# Designing a minibinder against ribosomal protein bS20

The target is bS20, a protein of the small subunit of the bacterial ribosome. The site in question is mostly helical, with hydrophobic side chains lying among charged and polar ones. The binder is a helical protein of 75 residues. All structures and effects described here come from computational prediction, and none is measured.

Target sequence: MPNHKSAIKRVRQNEKRRDNNRSNRSRLRTSIKKLRAALAGSNSAEESVTLLPETVSTIDKAVQKGVLHRNAAARYKSRLTTRVNQATAK

Starting design: PPEYVRAVRRVVRAFREGKLSPGETLGELLIIHFRYEPDAEEFARFVREELEKIGTSKAYLIARIIYLIVVEEAQ

Predicted complex (target, then binder):
Amino acid sequence: MPNHKSAIKRVRQNEKRRDNNRSNRSRLRTSIKKLRAALAGSNSAEESVTLLPETVSTIDKAVQKGVLHRNAAARYKSRLTTRVNQATAK
Amino acid sequence: PPEYVRAVRRVVRAFREGKLSPGETLGELLIIHFRYEPDAEEFARFVREELEKIGTSKAYLIARIIYLIVVEEAQ
């Protein structure tokens, strides 16, 4: 059974290297797929649109209170709007 | 535990109890991310774990949007 120990070691090394490469491509593909699935499904797309007014209001109120910097608020609102628009452009 | 953990748990509890709408919950979680500047992937994973305990479609949606916004901004 000595060959079993060597095979386990090679599998572990290959799995680590594959995980690194797959993680980079899988992360990008998963992000796009998750966004489309979350925003393109019949209920998910409508639910995403309904989040916008209250989320934007919460962010804007945080800026007014000095809890959130205006530049950070603009970034979050832009990213949110872009993701929702991508889903509703169908 | 890190302070953002307690803040996230408070927000998720308020959402579960109906004290925050889904949109308010999403906004509050982004404010926590800005305030404490946690590692983006650890933050998104913890937020997802807490929201998955609720198990509703709205909870899953909030968790996914958080990941897409904060992890992609961590470049």

At the start, binder helix 2 runs along the target's L51, T55, T58 and A62, and its F34 rests against the target's L68, H69, A72 and Y76. Binder helix 4 meets the target's E47 and L51 near one end and R79, L80 and R83 near the other. Each trial makes one change to the working design, the best design so far.

## Trial 1: G23L

G23L appears to impair predicted binding to the target. G23, in binder helix 2, makes a backbone hydrogen bond to the target's T55. With leucine there, the binder has no reliable modelled position on the target. Glycine lets a backbone approach closely, so a plausible inference is that leucine lacks room. The working design keeps G23.

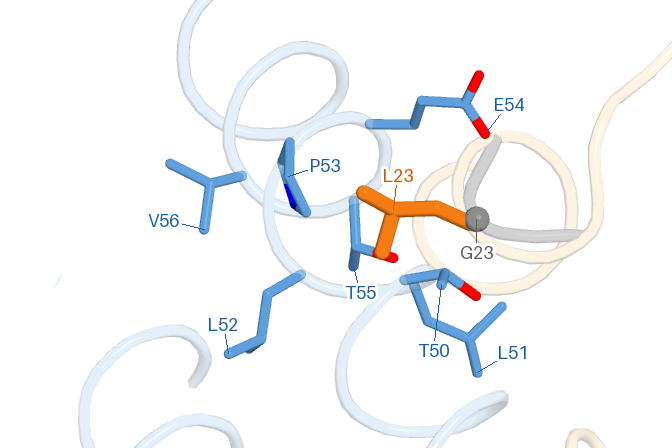
G23L is laid onto the earlier design's pose near target residues L51, E54 and T55, with the old side chain gray, the new one orange and the target's residues blue. Here and below, any dashes link polar atoms that lie close in one sampled model; the text follows the consensus of the predictions, so the two can differ.

## Trial 2: L68M

L68M in the binder, when compared with the working design, produces roughly equivalent predicted binding. L68, in helix 4, only grazes the target's R83. Methionine lies against that arginine and makes a backbone hydrogen bond to it, and the binder shifts on the target. The added contact brings no clear benefit, and the change is dropped.

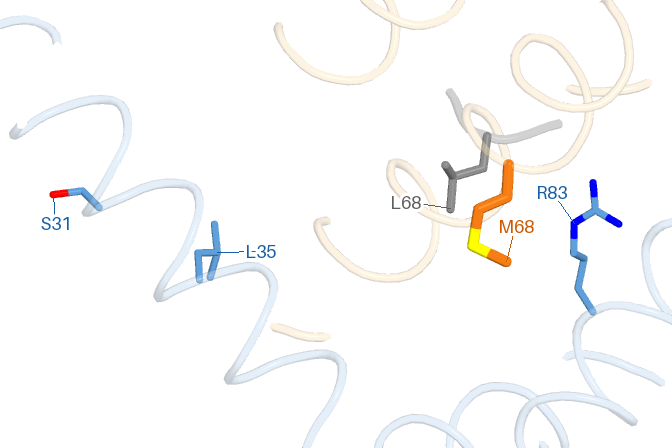
L68M is shown with target residues S31, L35 and R83.

## Trial 3: E24D

The thing to know about E24D is that it weakens the predicted interaction with the target. E24, in binder helix 2, makes only glancing contact with the target's E54 and T58. Aspartate keeps the charge on a shorter side chain, yet this variant gives no dependable model of the complex. Such light contacts do not explain the loss, though aspartate's lower helix propensity may contribute. E24 stays.

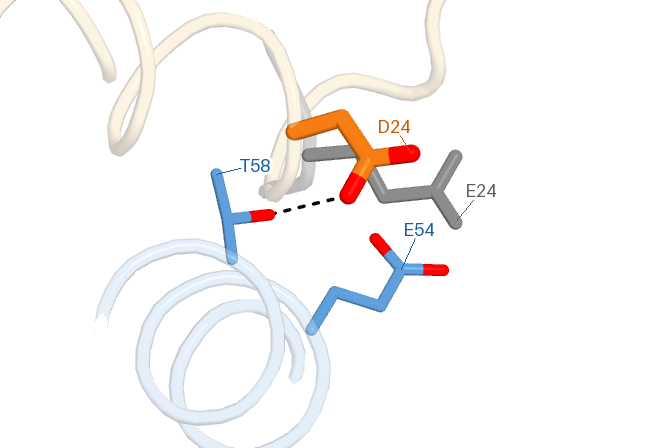
E24D is shown with target residues E54 and T58.

## Trial 4: S57R

S57R appears to improve predicted binding to the target. S57, in binder helix 4, hardly reaches the target's E47. The longer, positively charged arginine forms a salt bridge with E47 and a hydrogen bond to the target's S42.

The binder also shifts: its L30 gains a backbone hydrogen bond to the target's Y76, and its R48 packs against and hydrogen bonds to the target's S31. The gain probably reflects both the charge pairing and this new seating. S57R joins the working design.

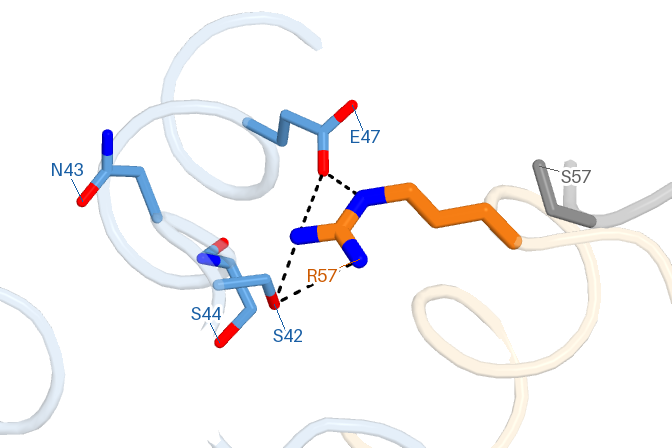
S57R is shown with target residues S42, N43, S44 and E47.

## Trial 5: R57Y

R57Y in the binder, when compared with the working design, produces much looser predicted binding. R57 reaches the target's E47 and S42, whereas the tyrosine variant has no trustworthy modelled placement. Tyrosine can hydrogen bond, but it is neutral and its ring is rigid. This suggests that arginine's advantage lies in charge and flexible reach more than in size. R57 stays.

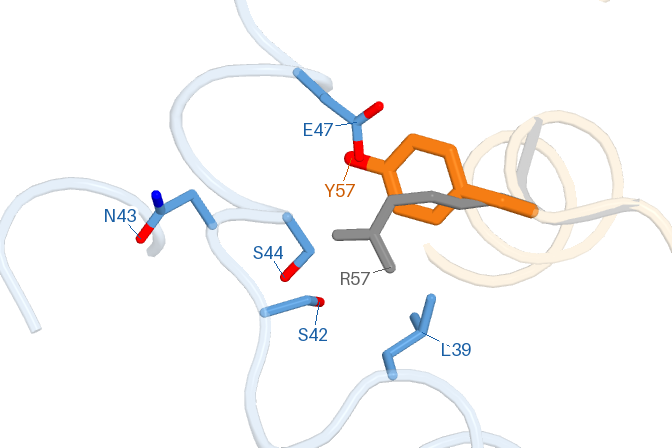
R57Y is laid onto the earlier design's pose near target residues L39, S42, S44 and E47.

## Trial 6: L61M

The thing to know about L61M is that it greatly weakens the predicted interaction. L61, in binder helix 4, rests against the target's E47. Methionine touches the target's L39, S48 and L51 as well, but hydrogen bonds disappear elsewhere: binder R57 to target S42, and the backbone bonds from binder L30 to target Y76 and binder I69 to target R79.

The long, unbranched side chain may unsettle the way the whole binder sits. More contact at one position need not make a better interface. The change is dropped.

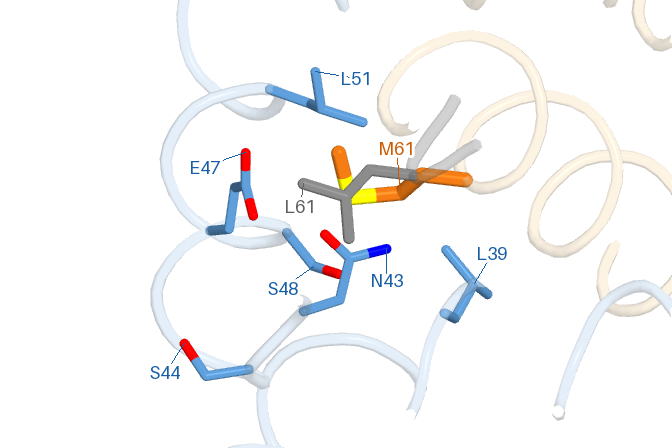
L61M is shown with target residues L39, E47, S48 and L51.

## Trial 7: L68Q

L68Q appears to improve predicted binding to the target. In the current working design, binder L68 packs against the target's R83 and makes a backbone hydrogen bond to it. Glutamine keeps only the packing, and binder R48 stops packing against the target's S31.

These contacts do not account for the gain. A polar amide may suit the surroundings of an arginine better than leucine or methionine does, but that is conjecture. L68Q is carried forward.

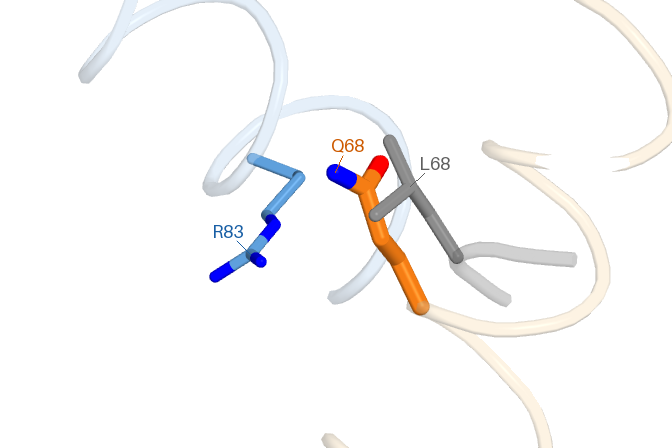
L68Q is shown with target residue R83.

## Trial 8: R64E

R64E in the binder, when compared with the working design, produces about the same predicted binding. R64, in helix 4, lies against the target's L39 and hydrogen bonds to its S44. Glutamate instead forms a salt bridge with the target's R36 while packing against L35, R36 and L39. Binder E41, R48 and Y67 also pick up packing against the target's L28, S31 and I32, respectively.

Either charge finds a partner here, which may explain the even exchange. R64 stays.

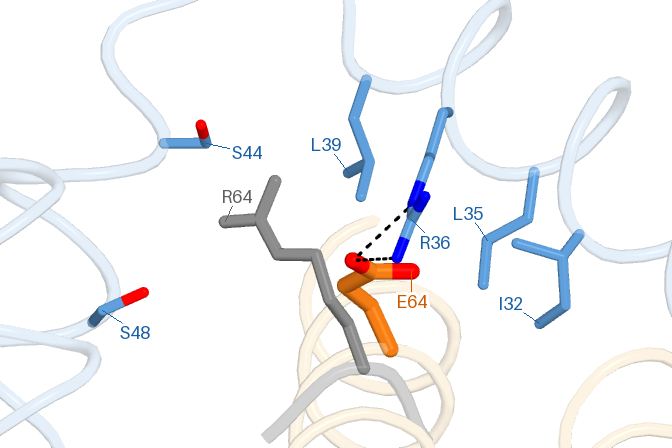
R64E is shown with target residues L35, R36, L39 and S44.

## Trial 9: L61K

The thing to know about L61K is that it sharply weakens the predicted interaction. Like the leucine it replaces, lysine packs against the target's E47 and L51, and it forms no salt bridge with E47. Binder P22 loses its contact with the target's L51, and binder L30 loses its backbone hydrogen bond to Y76.

A charge beside the target's L51 may be costly, but neutral methionine also fares badly, so a long, unbranched shape could be the shared problem. L61 stays.

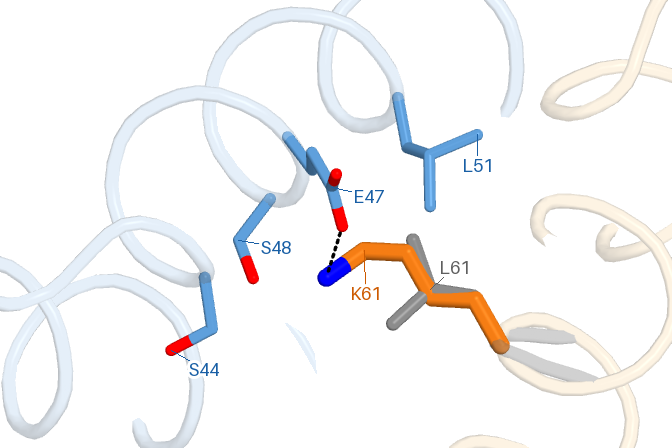
L61K is shown near target residues E47, S48 and L51, with the old binder laid onto the new pose.

## Trial 10: L61I

L61I appears to have little effect on predicted binding. Binder L61 touches the target's E47 and L51, while isoleucine touches L39, E47 and S48, with no contacts lost elsewhere. Taken with methionine and lysine, this suggests that the position prefers a compact, branched hydrophobic side chain. Isoleucine offers no clear advantage, so leucine remains.

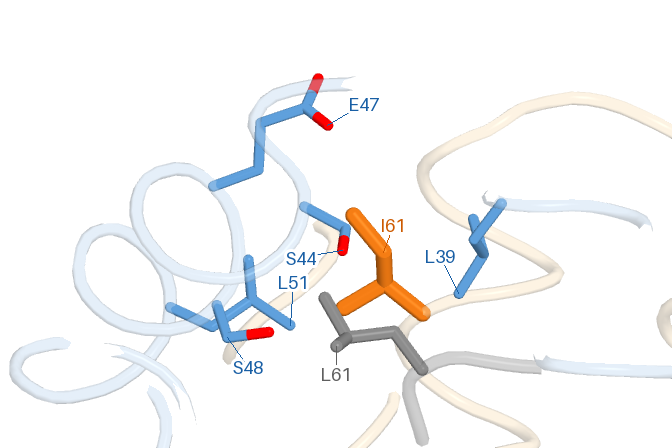
L61I is shown with target residues L39, E47, S48 and L51.

## Trial 11: E72Q

E72Q in the binder, when compared with the working design, produces comparable predicted binding. E72, in helix 4, forms a salt bridge with the target's R83. Glutamine packs against and hydrogen bonds to the same arginine, and binder R48 regains its packing against the target's S31. A neutral polar partner seems able to stand in for the charge here. The change is not adopted.

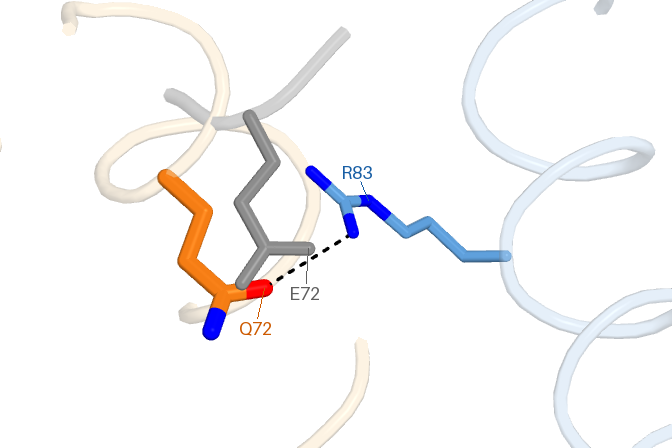
E72Q is shown with target residue R83.

## Trial 12: L30M

The thing to know about L30M is that it weakens the predicted interaction. L30, in binder helix 2, packs against the target's Y76 and makes a backbone hydrogen bond to it. Methionine still touches Y76 and also reaches the target's I59, but that hydrogen bond is gone. So are binder F34's backbone bond to Y76 and binder P22's contact with the target's L51.

Leucine's shape probably helps to hold helix 2 in register against the tyrosine. L30 stays.

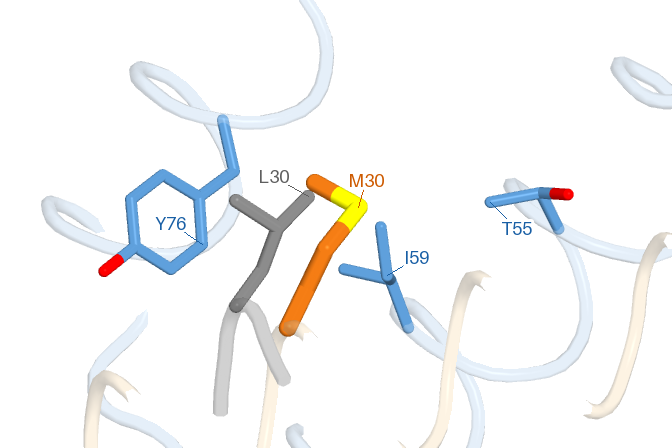
L30M is shown with target residues T55, I59 and Y76.

## Trial 13: E52K

E52K appears to leave predicted binding about where it is. E52, in binder helix 3, packs against and hydrogen bonds to the target's S31. Lysine makes no consistent contact with the target, and binder P22 loses touch with the target's L51. These contacts seem dispensable, but removing them gains nothing, so E52 stays.

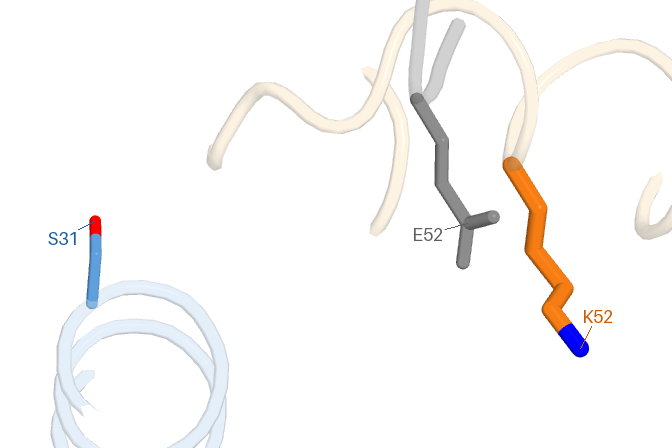
E52K is shown with target residue S31.

## Trial 14: I69R

I69R in the binder, when compared with the working design, produces far looser predicted binding. I69, in helix 4, nestles against the target's Y76, R79 and L80 and makes a backbone hydrogen bond to R79. Arginine gives up these contacts and lies against the target's R83, placing like charges together.

Binder L30 and F34 lose their backbone bonds to the target's Y76, and F34 leaves H69. Packing gained by binder R48 and Y67 does not compensate. Losing the hydrophobic fit is the likely cause, perhaps worsened by repulsion. The change is dropped.

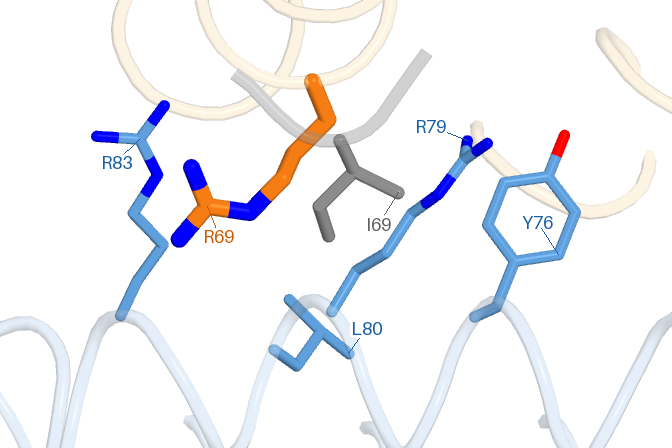
I69R is shown with target residues Y76, R79, L80 and R83.

## Trial 15: Y60M

The thing to know about Y60M is that it leaves the predicted interaction essentially alone. Y60, in binder helix 4, spreads across the target's K34, L35, A38 and L39, while methionine touches only L35. The ring's broad contact therefore seems to add little beyond what a slimmer hydrophobic side chain supplies. Y60 stays.

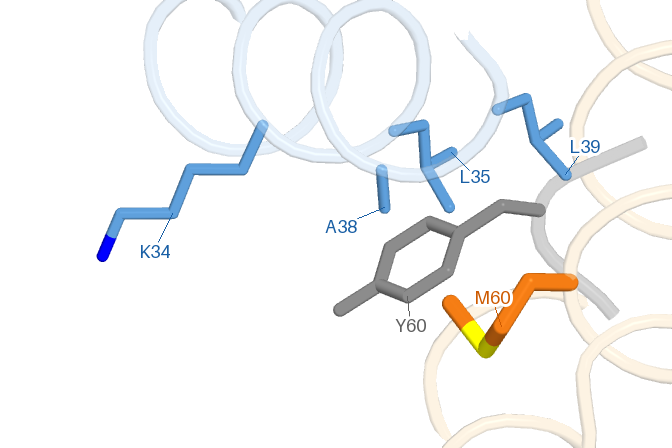
Y60M is shown with target residues K34, L35, A38 and L39.

## Trial 16: I69A

I69A appears to impair predicted binding severely. Where binder I69 fills the space by the target's Y76, R79 and L80, alanine only brushes R79 and L80. As with arginine, binder L30 and F34 lose their backbone bonds to Y76, and F34 leaves the target's H69. Binder L30 and I65 gain packing against the target's L80 and S48, respectively, while binder R45 comes near the like-charged target R27.

Alanine brings no charge, so the common explanation at position 69 is probably the loss of isoleucine's packing. I69 stays.

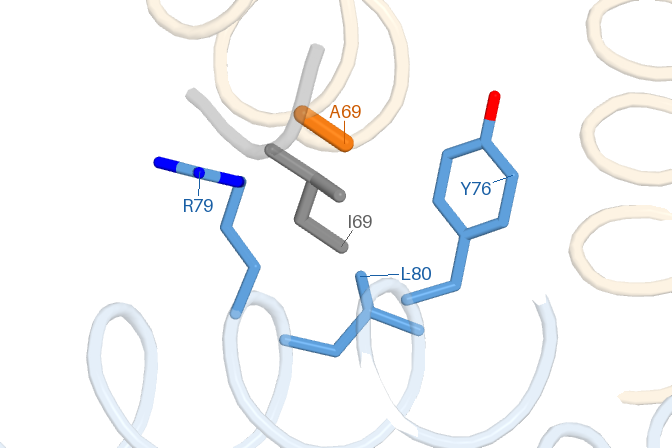
I69A is shown with target residues Y76, R79 and L80.

## Trial 17: E73D

E73D in the binder, when compared with the working design, produces tighter predicted binding. E73, in helix 4, now only packs against the target's R79. Aspartate keeps that contact and adds a backbone hydrogen bond to R79 and a salt bridge with the target's R83. The shorter side chain seems to place its charge better.

Elsewhere, binder R48 and Y67 gain packing against the target's S31 and L28, binder P22 leaves the target's L51, and binder R45 approaches the like-charged target R27. E73D joins the working design.

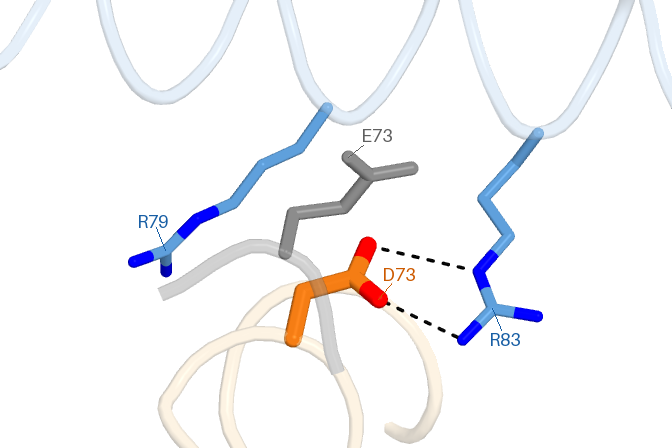
E73D is shown with target residues R79 and R83.

## Trial 18: G27A

The thing to know about G27A is that it barely alters the predicted interaction. G27, in binder helix 2, makes faint contact with the target's T55, T58 and I59. Alanine's methyl group packs against T55 and T58. Binder P22 regains the target's L51, while binder E28 loses T58. There seems to be room for a methyl group but no net reward, so G27 stays.

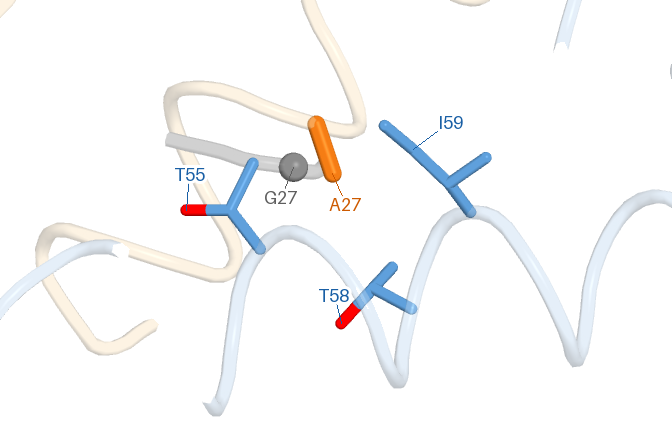
G27A is shown with target residues T55, T58 and I59.

## The resulting design

The best design carries S57R, L68Q and E73D. It is predicted to bind far better than the starting design, and its interface is modelled with confidence.

Final design: PPEYVRAVRRVVRAFREGKLSPGETLGELLIIHFRYEPDAEEFARFVREELEKIGTRKAYLIARIIYQIVVEDAQ

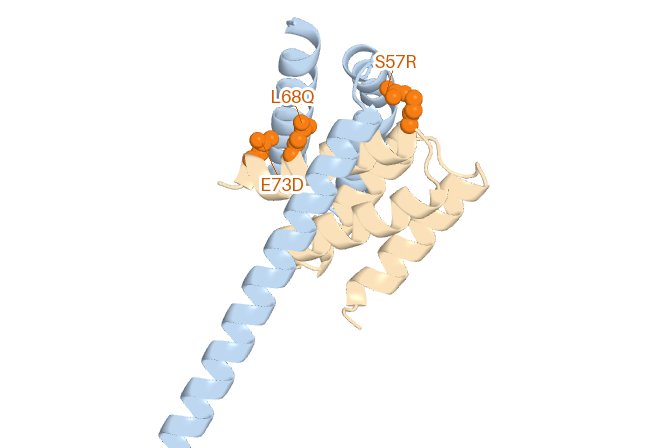
The whole final complex shows the target in pale blue and the binder in pale orange, with side chains that differ from the start as orange spheres.

## What this target wants from a binder

The predictions favor well-fitted, branched hydrophobic side chains at the heart of the interface: binder I69 against the target's Y76, R79 and L80, binder L30 against Y76, and leucine or isoleucine at binder position 61 near the target's E47. Binder F34 also lies against Y76, although no trial changes it.

Around these, the predictions favor arginine at binder position 57 to pair with the target's E47. Facing the target's R79 and R83, they favor glutamine at binder position 68, glutamate or glutamine at 72, and aspartate at 73. Binder positions 27, 52, 60 and 64 tolerate the substitutions tried.

The predictions argue against replacing binder G23 with a bulky residue such as leucine, shortening E24 to aspartate, or exchanging R57 for tyrosine. They also disfavor long, unbranched side chains at binder positions 30 and 61, and a small or positively charged one at 69. Above all, they favor keeping the binder seated against the target's Y76, since extra contacts elsewhere repeatedly fail to make up for disturbing it.